User: The target is the transcriptional regulator MraZ from Desulfuromonadales, possibly just one domain of it: MSFAGENHNSIDPKGRLSIPARFREVLMECHGDELLVLAKNTEGGLTAYPPSIWKGIVAKVKSMPNGAAKTATLRLVTSPAQECGFDKQGRVLVPSALRDYAGLGKNDNPTVVVVGMEEKIEIYNEELYAQVTGNSGDVLRGNPDLIAELGL

The starting design is a 90-residue minibinder: SAEEALRDDFDKEMKKAKRQAARLLADDDKDGKEVRAHKQMDYVDDIIDETVDDHIEEYGNPEVFEALLEEQKEEIAEAREELLEKIKAQ

A model of the two together, with the target as the first chain:
């Protein structure tokens, strides 16, 4: 099993984000985990990882040679990351710094797109999700041989 | 009772926090464990605050729930110090 599906959930004014029940089931059944690691992603949103997956990411970052790429990864991604457990309603409290980075709940729009991406979950506000989707469409249109090969 | 329900919720959150602390202690990557411990315990503080706020909204008796919050904050502080002592012992 993997994280799959697109869900338009909500974040409340206190920063509690509903996580789809199906994703919580995958987390427990496939990873044996009861929490998610929330990290900034390079699209300007958040990515949520099972702790078992996150551990591998941290090990790879630790093994990077010292330099600008390692520093950028530590500063943006690994250092600000937060382990978040679920409440009784299956919600995680998104720390304010991560909410601000991802623009969650901005302009009084509580809608948050929570999308499964195999071994991870991506989290975006609606406006950013439209941009991310549009960019993905551009990538595919620029690779017609791949589209034909996949039968799309 | 509402008071018992809140204490049960606190116990559940502290059990999760203890599991997270055990994972941190067992982590082979020793870099920054004290910083990570503080971040984990700060998140627990936030969750406990929100849990109390939810109970106040539901039952409308803030003085009882605020007293329970104060007790729980002391337990969180003790758990934080214990975790930090264990990290320093590594």
């Amino acid at each position: 099993m993997s994280f799959a599906g697109e869900n338009h959930n909500s974040i409340d004014p206190k920063g509690r984000l509903s996580i789809p029940a199906r994703f919580r089931e995958v987390l427990m059944e496939c990873h044996g985990d009861e929490l998610l690691v929330l990290a900034k992603n390079t699209e300007g949103g958040l990515t949520a990882y099972p702790p078992s997956i996150w551990k591998g990411i941290v090990a790879k970052v630790k093994s990077m040679p010292n330099g600008a790429a390692k520093t950028a990864t530590l500063r943006l991604v690994t250092s600000p990351a937060q382990e978040c457990g679920f409440d009784k309603q299956g919600r995680v409290l998104v720390p304010s710094a991560l909410r601000d980075y991802a623009g969650l709940g901005k302009n009084d729009n509580p809608t948050v797109v929570v999308v499964g991406m195999e071994e991870k979950i991506e989290i975006y506000n609606e406006e950013l999700y439209a941009q991310v989707t549009g960019n993905s469409g551009d990538v595919l249109r620029g690779n017609p041989d791949l589209i034909a090969e996949l039968g799309l | 009772s509402a008071e018992e329900a809140l204490r049960d919720d606190f116990d559940k959150e502290m059990k999760k926090a203890k599991r997270q602390a055990a994972r941190l202690l067992a982590d082979d990557d020793k870099d920054g464990k004290e910083v990570r411990a503080h971040k984990q315990m700060d998140y627990v503080d936030d969750i406990i605050d929100e849990t109390v706020d939810d109970h106040i909204e539901e039952y409308g008796n803030p003085e009882v729930f605020e007293a329970l919050l104060e007790e729980q904050k002391e337990e969180i502080a003790e758990a934080r110090e214990e975790l930090l002592e264990k990290i320093k012992a590594q």

Where do they meet?

Expert: The binder's first and second helices lie against target strands bearing Gln82, Glu83, Cys84 and Leu93. Around these sit the target's Leu35, acidic Glu34, and basic Lys14, Arg16, Lys62, Lys88 and Arg91. All structures here are models, and every effect on binding is computed from them rather than measured.

User: In helix 2, binder Tyr43 rests against target Gln82, Cys84 and Leu93 and hydrogen-bonds to the Leu93 backbone. Would Y43R be predicted to tighten or loosen the grip?

Expert: Loosen it, so the starting design remains the current lead. The mutant has no reliable pose to inspect, but a flexible, charged arginine is probably a poor substitute for a flat ring on this partly nonpolar patch.

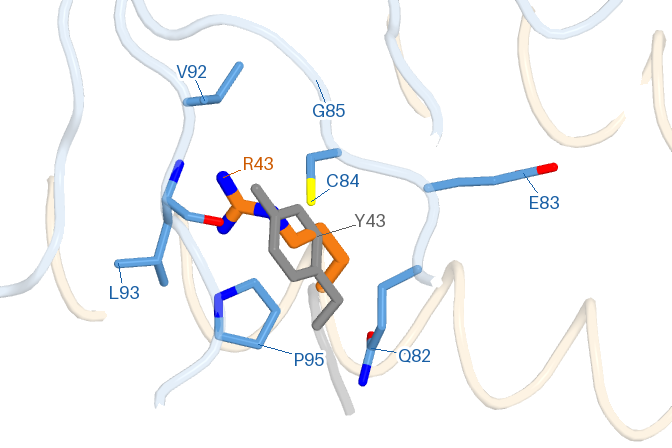
Y43R near target Gln82, Cys84 and Leu93, with the old side chain gray, the new one orange and target residues blue. Only one of the repeated predictions is pictured each time, with dashes for its possible hydrogen bonds; the description keeps to bonds found in a majority of the models.

User: Gln20, in binder helix 1, leans on target Leu35. Is the Q20H mutant a poorer predicted binder than the current lead?

Expert: No, it is a better one, and Q20H is carried forward. Histidine also leans on Leu35. Elsewhere, binder Asp27 and Asp28 gain salt bridges to target Lys55, and binder Tyr43 bonds to the target's Gly85 backbone. The binder may be settling differently, since the local contact alone doesn't explain the gain.

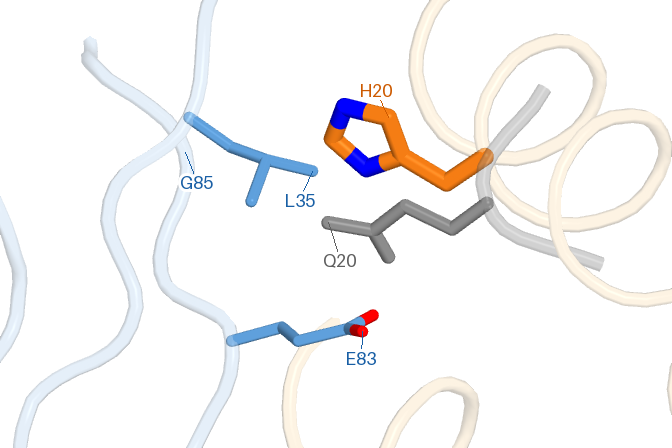
Q20H with target Leu35, Glu83 and Gly85.

User: Binder Asp54, in helix 2, forms salt bridges with target Arg16 and Arg91. Evaluate D54Y: better, worse or equivalent in the predictions?

Expert: Worse, and it is dropped. The model cannot place this mutant with confidence. Tyrosine removes a negative charge facing the arginines and adds bulk, and either could be the cost.

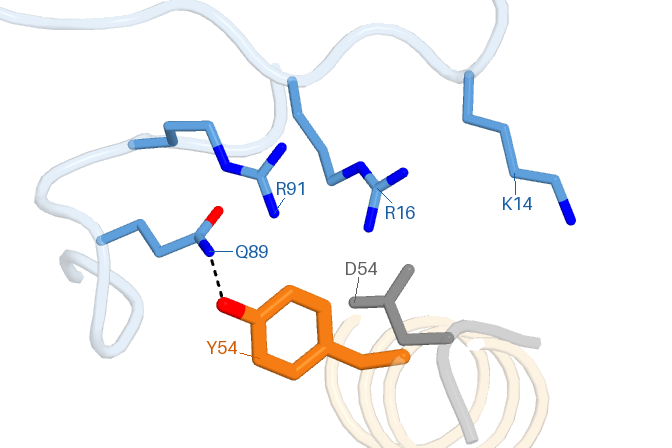
D54Y with target Lys14, Arg16 and Arg91.

User: Binder Tyr43 now bonds to the backbone at target Gly85 and Leu93, while still covering Gln82, Cys84 and Leu93. Should I expect Y43Q to leave binding intact, or change it?

Expert: Expect a large change for the worse; the lead keeps its tyrosine. Again no dependable pose emerges. Glutamine is neutral, so arginine's charge is unlikely to be the whole story here. Neither replacement offers tyrosine's broad ring with a hydroxyl at its tip.

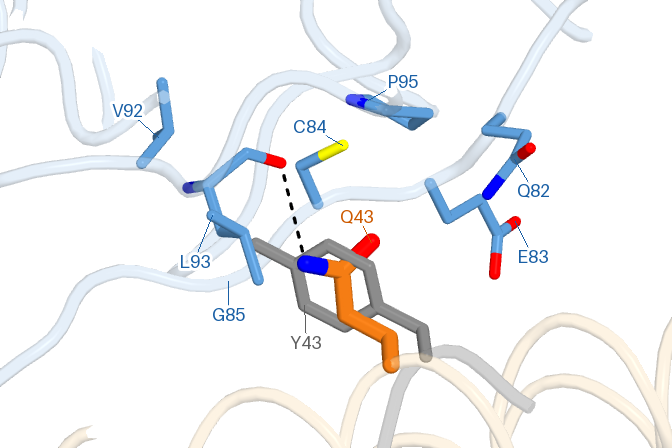
Y43Q with target Gln82, Cys84, Gly85 and Leu93.

User: Binder Gln40, in helix 2, hydrogen-bonds to target Glu83. Categorise Q40D by its predicted effect: affinity-enhancing, affinity-reducing or affinity-neutral.

Expert: Affinity-reducing, and strongly so in the prediction, so it is discarded. The pose is uncertain, but aspartate cannot donate glutamine's hydrogen bond, and its negative charge would probably repel Glu83.

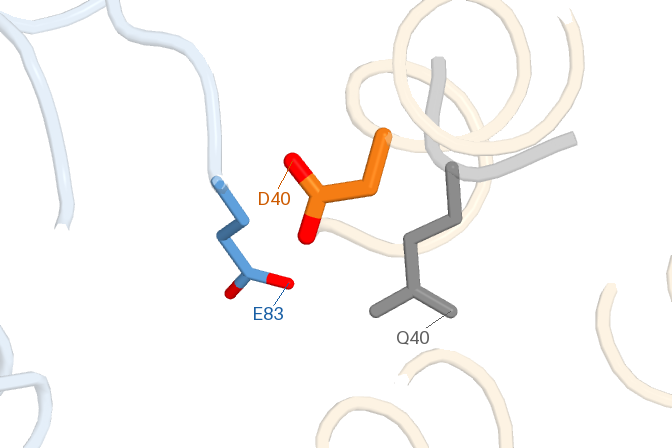
Q40D near target Glu83, with the mutant laid onto the earlier design's pose.

User: Binder Glu50, also in helix 2, touches target Lys14 and Leu93 and forms a salt bridge with the lysine. Would E50A tighten or loosen the modelled grip?

Expert: Tighten it, and E50A joins the lead. Alanine sits against target Arg16, and binder Arg23 picks up contact with target Leu35. A small, helix-favoring residue may let the helix nestle in more comfortably, outweighing an exposed salt bridge.

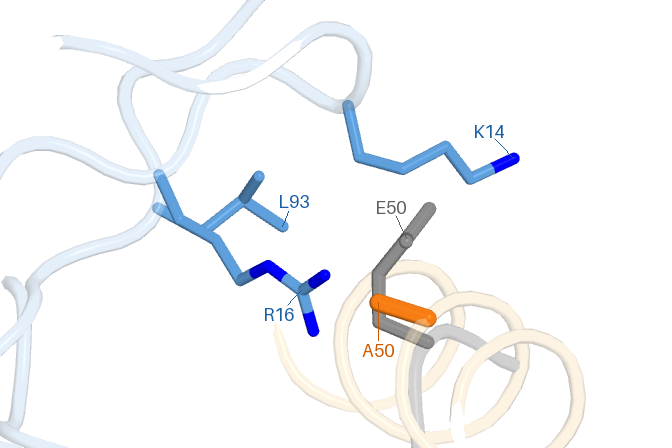
E50A with target Lys14, Arg16 and Leu93.

User: The next mutant combines R23K, D27E, I47V and D54A. Binder Arg23 pairs with target Asp33 and touches Leu35, and loop residue Asp27 grazes target Lys55. Binder Ile47 rests on target Leu93, while Asp54 pairs with target Arg16 and Arg91. Is this a poorer predicted binder?

Expert: Yes, a poorer one, and none of it is kept. Binder Val47 still meets Leu93, but Lys23 only brushes target Glu83, Glu27 finds no lasting partner, and Ala54 hardly reaches the arginines. The binder's loop also loses salt bridges to target Lys55 and Lys62. New contacts, from binder His20 to Glu83 and Tyr43 to target Pro95, apparently don't compensate. Lost charge pairing is a plausible cause, though no single substitution can be blamed.

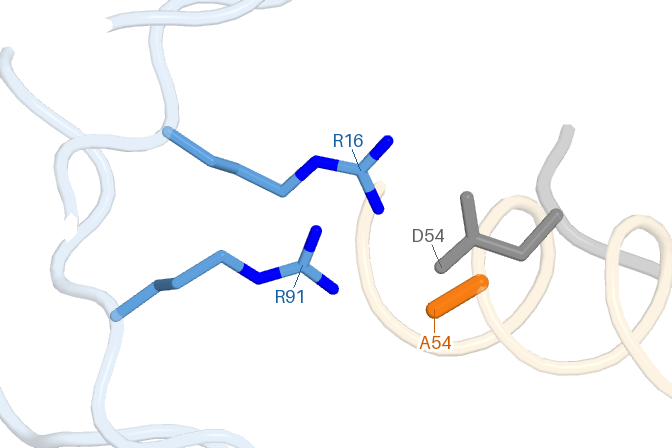
D54A with target Arg16 and Arg91.

User: Binder Lys12, in helix 1, has no consistent contact with the target. How does K12F rate in the predictions: better, worse or equivalent?

Expert: Far better, and it becomes the current lead. Phenylalanine lies against target Asp87 and Lys88, although binder Arg23 slips off target Leu35. Even charged residues have nonpolar carbons, and the ring probably gains by covering them. Removing a positive charge near Lys88 may help too.

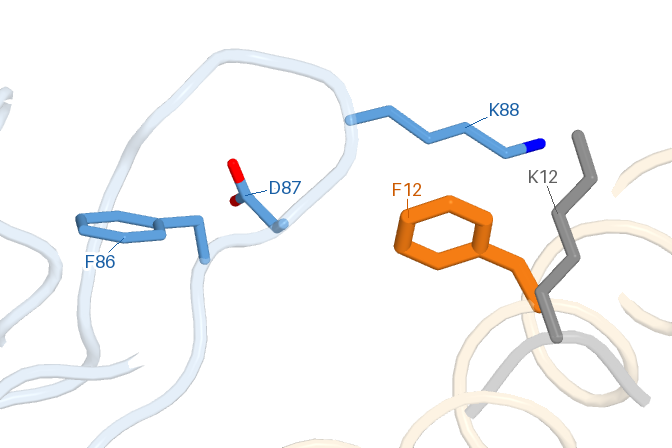
K12F with target Phe86, Asp87 and Lys88.

User: Now take D8N, F12M, K16L and D31N together. Binder Asp8 pairs with target Lys88, and Phe12 covers target Asp87 and Lys88. Binder Lys16 bonds to the target's Phe86 backbone, and loop residue Asp31 pairs with target Lys62. Should I expect binding to hold or change?

Expert: The prediction is a large change for the worse, so the lead stands. Binder Asn8, Met12 and Asn31 make no persistent contact, and Leu16 only skims Phe86. Binder Asp28, Asp29 and Gln40 lose their partners too, though Asp54 gains a salt bridge to target Arg91. Charges, a ring and a hydrogen-bond donor disappear at once, so their shares in the loss can't be separated.

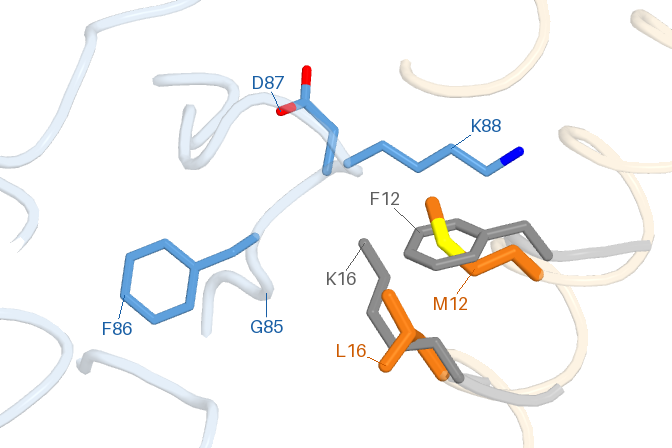
K16L and F12M with target Gly85, Phe86, Asp87 and Lys88.

User: Binder Arg19, in helix 1, forms a salt bridge with target Glu34. Is R19Q predicted to be affinity-enhancing, affinity-reducing or affinity-neutral?

Expert: About neutral in the prediction, and the lead keeps Arg19. Glutamine scarcely reaches Glu34, while binder Lys39, Tyr43 and Asp46 gain contacts with target Gln82, Gly85 and Leu93, respectively. Either the salt bridge contributes little or these gains offset it.

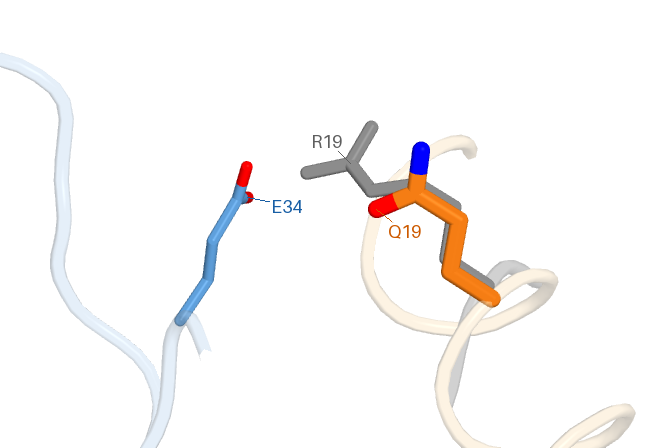
R19Q with target Glu34.

User: Binder Leu24 in helix 1, and Glu66 and Glu75 in helix 3, have no regular target contact. Would L24I, E66K and E75K together tighten or loosen the predicted grip?

Expert: Tighten it, and all are carried forward. None of the new side chains engages the target. Binder Lys39, Tyr43 and Asp46 gain contacts with target Gln82, Gly85 and Leu93, while binder Gln40 loses its bond to target Glu83. The same gains accompany the neutral R19Q, so they explain little. An indirect effect on the binder's shape or overall charge is possible.

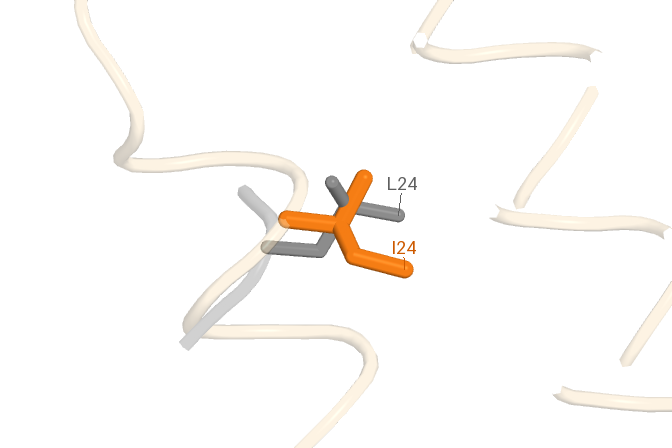
L24I, with no target residue close enough to be drawn.

User: Consider D11E, H38N, M41F and T51I. Binder Asp11 in helix 1, and His38 and Met41 in helix 2, hold no contact with the target, and Thr51 just grazes target Arg16. Is this mutant a poorer binder in the model?

Expert: No, it is predicted to be better, and it takes over as the lead. Binder Ile51 still only grazes Arg16, and the others stay out of contact. Binder Tyr43 adds target Pro95 and Ala50 meets target Lys14, while the previous mutant's new contacts vanish. The substitutions may steady the helices, but the contacts single out no cause.

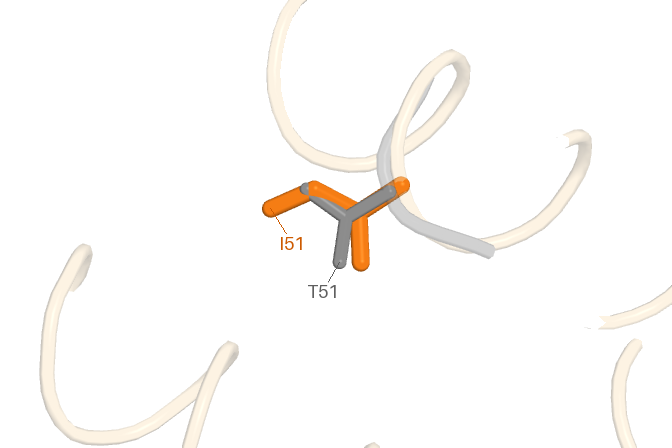
T51I, with no target residue near enough to show.

User: Binder Ile51 makes only that glancing contact with target Arg16. Evaluate I51W: is predicted binding better, worse or equivalent?

Expert: Worse, so isoleucine stays. Tryptophan does no more than brush Arg16, though binder Lys16 gains packing against target Phe86. The contacts don't account for the drop; the large ring may simply fit awkwardly within the binder.

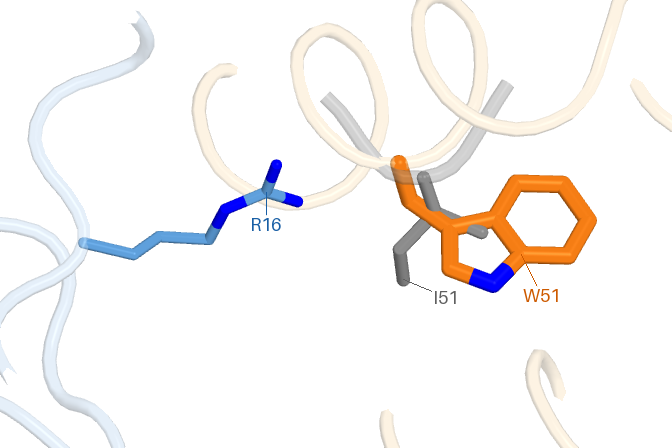
I51W with target Arg16.

User: What about E13D, D29L, A50Q and D54P? Binder Glu13 lightly touches target Asp87, and loop residue Asp29 pairs with target Lys62. Binder Ala50 rests on target Lys14, and Asp54 now pairs with target Lys14 and Arg16. Should I expect binding to stay intact?

Expert: No, expect it to be much worse, and the set is rejected. There is no trustworthy pose. Proline could disrupt helix 2, acids facing basic target residues are lost, and glutamine restores bulk at position 50. Any of these might contribute.

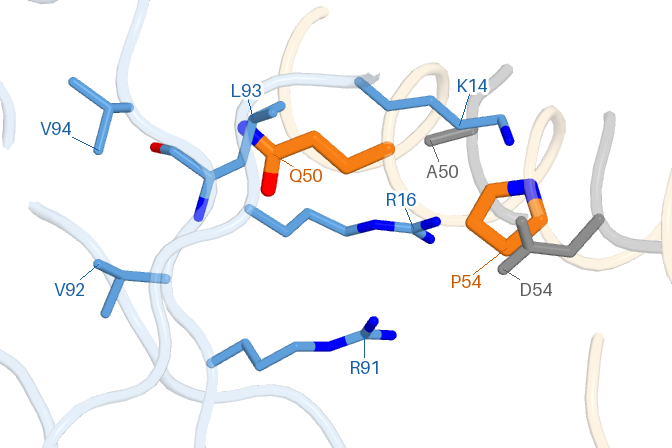
A50Q and D54P near target Lys14, Arg16, Arg91 and Leu93, with the mutant laid onto the earlier design's pose.

User: Binder Arg36, in helix 2, lies against target Glu83 and forms a salt bridge with it. Does the prediction class R36Y as affinity-enhancing, affinity-reducing or affinity-neutral?

Expert: It predicts reduced affinity, so Arg36 stays. Tyrosine finds no stable contact, and binder Ala50 loses target Lys14. Binder Arg23 pairs with Glu83 instead, apparently without making up the difference. As with Q40D, the result suggests that Glu83 favors positive or hydrogen-donating neighbors.

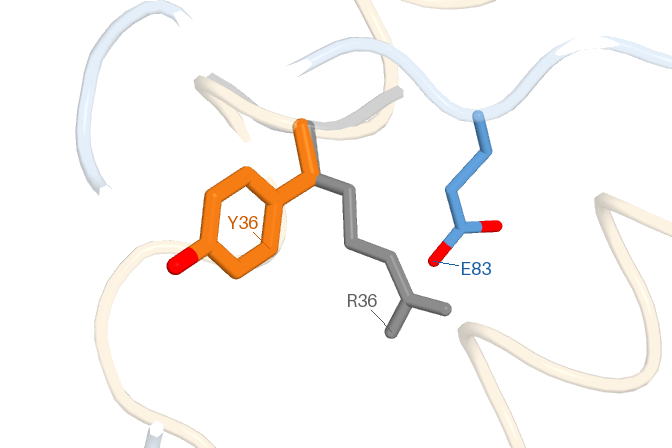
R36Y with target Glu83.

User: Binder His20 now touches target Glu83 and hydrogen-bonds to it. Would the reversion H20Q tighten or loosen the modelled grip?

Expert: Neither, likely, and the lead is unchanged. Glutamine also hydrogen-bonds to Glu83. Histidine's earlier advantage seems to depend on the surrounding design, which has since changed.

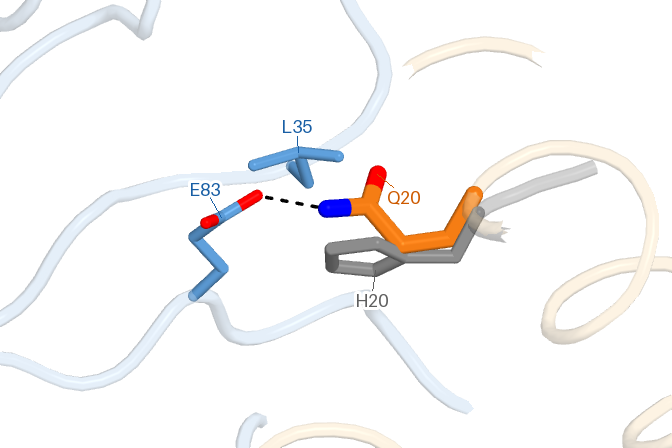
H20Q with target Leu35 and Glu83.

User: Starting from that same His20, bonded to target Glu83, is H20L a poorer predicted binder than the current lead?

Expert: No, an equivalent one, and His20 is retained. Leucine rests against Glu83 without a hydrogen bond. That bond therefore looks dispensable, with polar and nonpolar side chains serving about equally here.

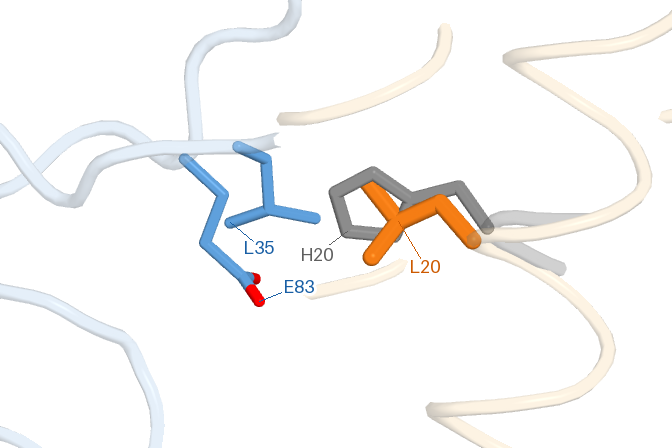
H20L with target Leu35 and Glu83.

User: Take E13D, R36Q and Y43F together. Binder Glu13 grazes target Asp87, and Arg36 pairs with target Glu83. Binder Tyr43 covers target Gln82, Cys84, Leu93 and Pro95 and bonds to the Leu93 backbone. Is the mutant predicted to be better, worse or equivalent?

Expert: Far worse, and it is not adopted. Binder Phe43 keeps the packing but has no hydroxyl for the backbone bond, while Asp13 and Gln36 lack lasting contacts. Binder Asp31, Ile47 and Ala50 also lose target Lys62, Leu93 and Lys14, respectively. The hydroxyl may matter, but losing Arg36 is costly in R36Y, so Y43F cannot be judged separately.

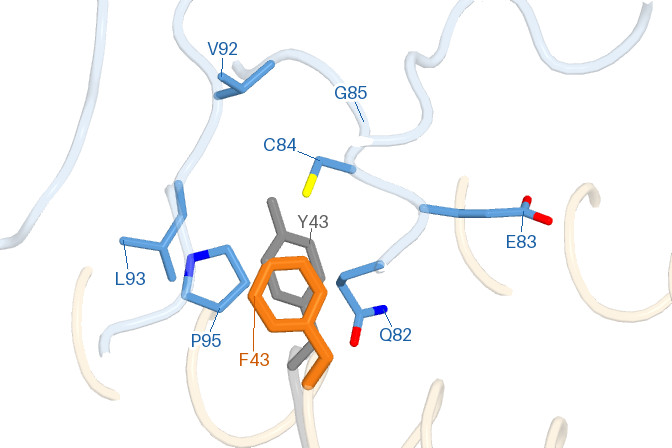
Y43F with target Gln82, Cys84, Leu93 and Pro95.

User: Which design is best overall, and what does this target want from a binder?

Expert: The best carries D11E, K12F, Q20H, L24I, H38N, M41F, E50A, T51I, E66K and E75K. It has a confidently modelled interface and is predicted to bind far better than the start: SAEEALRDDFEFEMKKAKRHAARILADDDKDGKEVRANKQFDYVDDIIDAIVDDHIEEYGNPEVFKALLEEQKEKIAEAREELLEKIKAQ

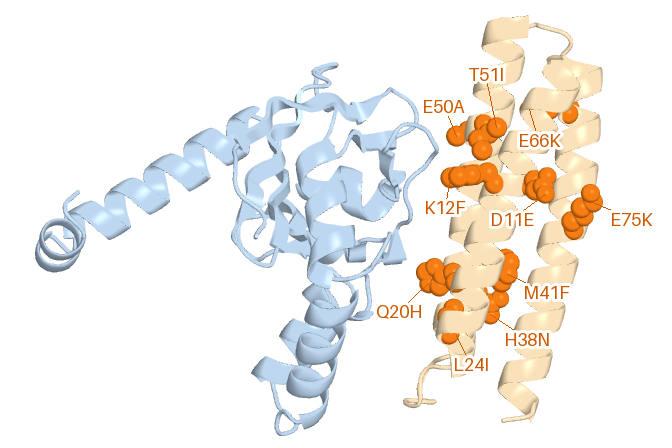
The whole final complex, with the target pale blue, the binder pale orange and side chains that differ from the start as orange spheres.

The predictions favor tyrosine at binder position 43, covering target Gln82, Cys84, Leu93 and Pro95 and bonding to the backbone, with Ile47 alongside on Leu93. They also favor phenylalanine at binder position 12 against target Asp87 and Lys88, and a small residue at 50 near target Lys14.

Around these, the favored design matches charges: binder Arg36 faces target Glu83, and Asp54 and Glu57 face the basic patch around target Lys14 and Arg16. Binder Asp9 meets target Lys88, Asp29 and Asp31 meet target Lys62, and Lys16 and Lys39 bond to the target's backbone, though none of these is tested alone. Binder positions 19 and 20 appear tolerant.

The predictions argue against a flexible polar residue at binder position 43, an acid at 40 beside target Glu83, tryptophan at 51, and trading the charge at 36 or 54 for an aromatic ring.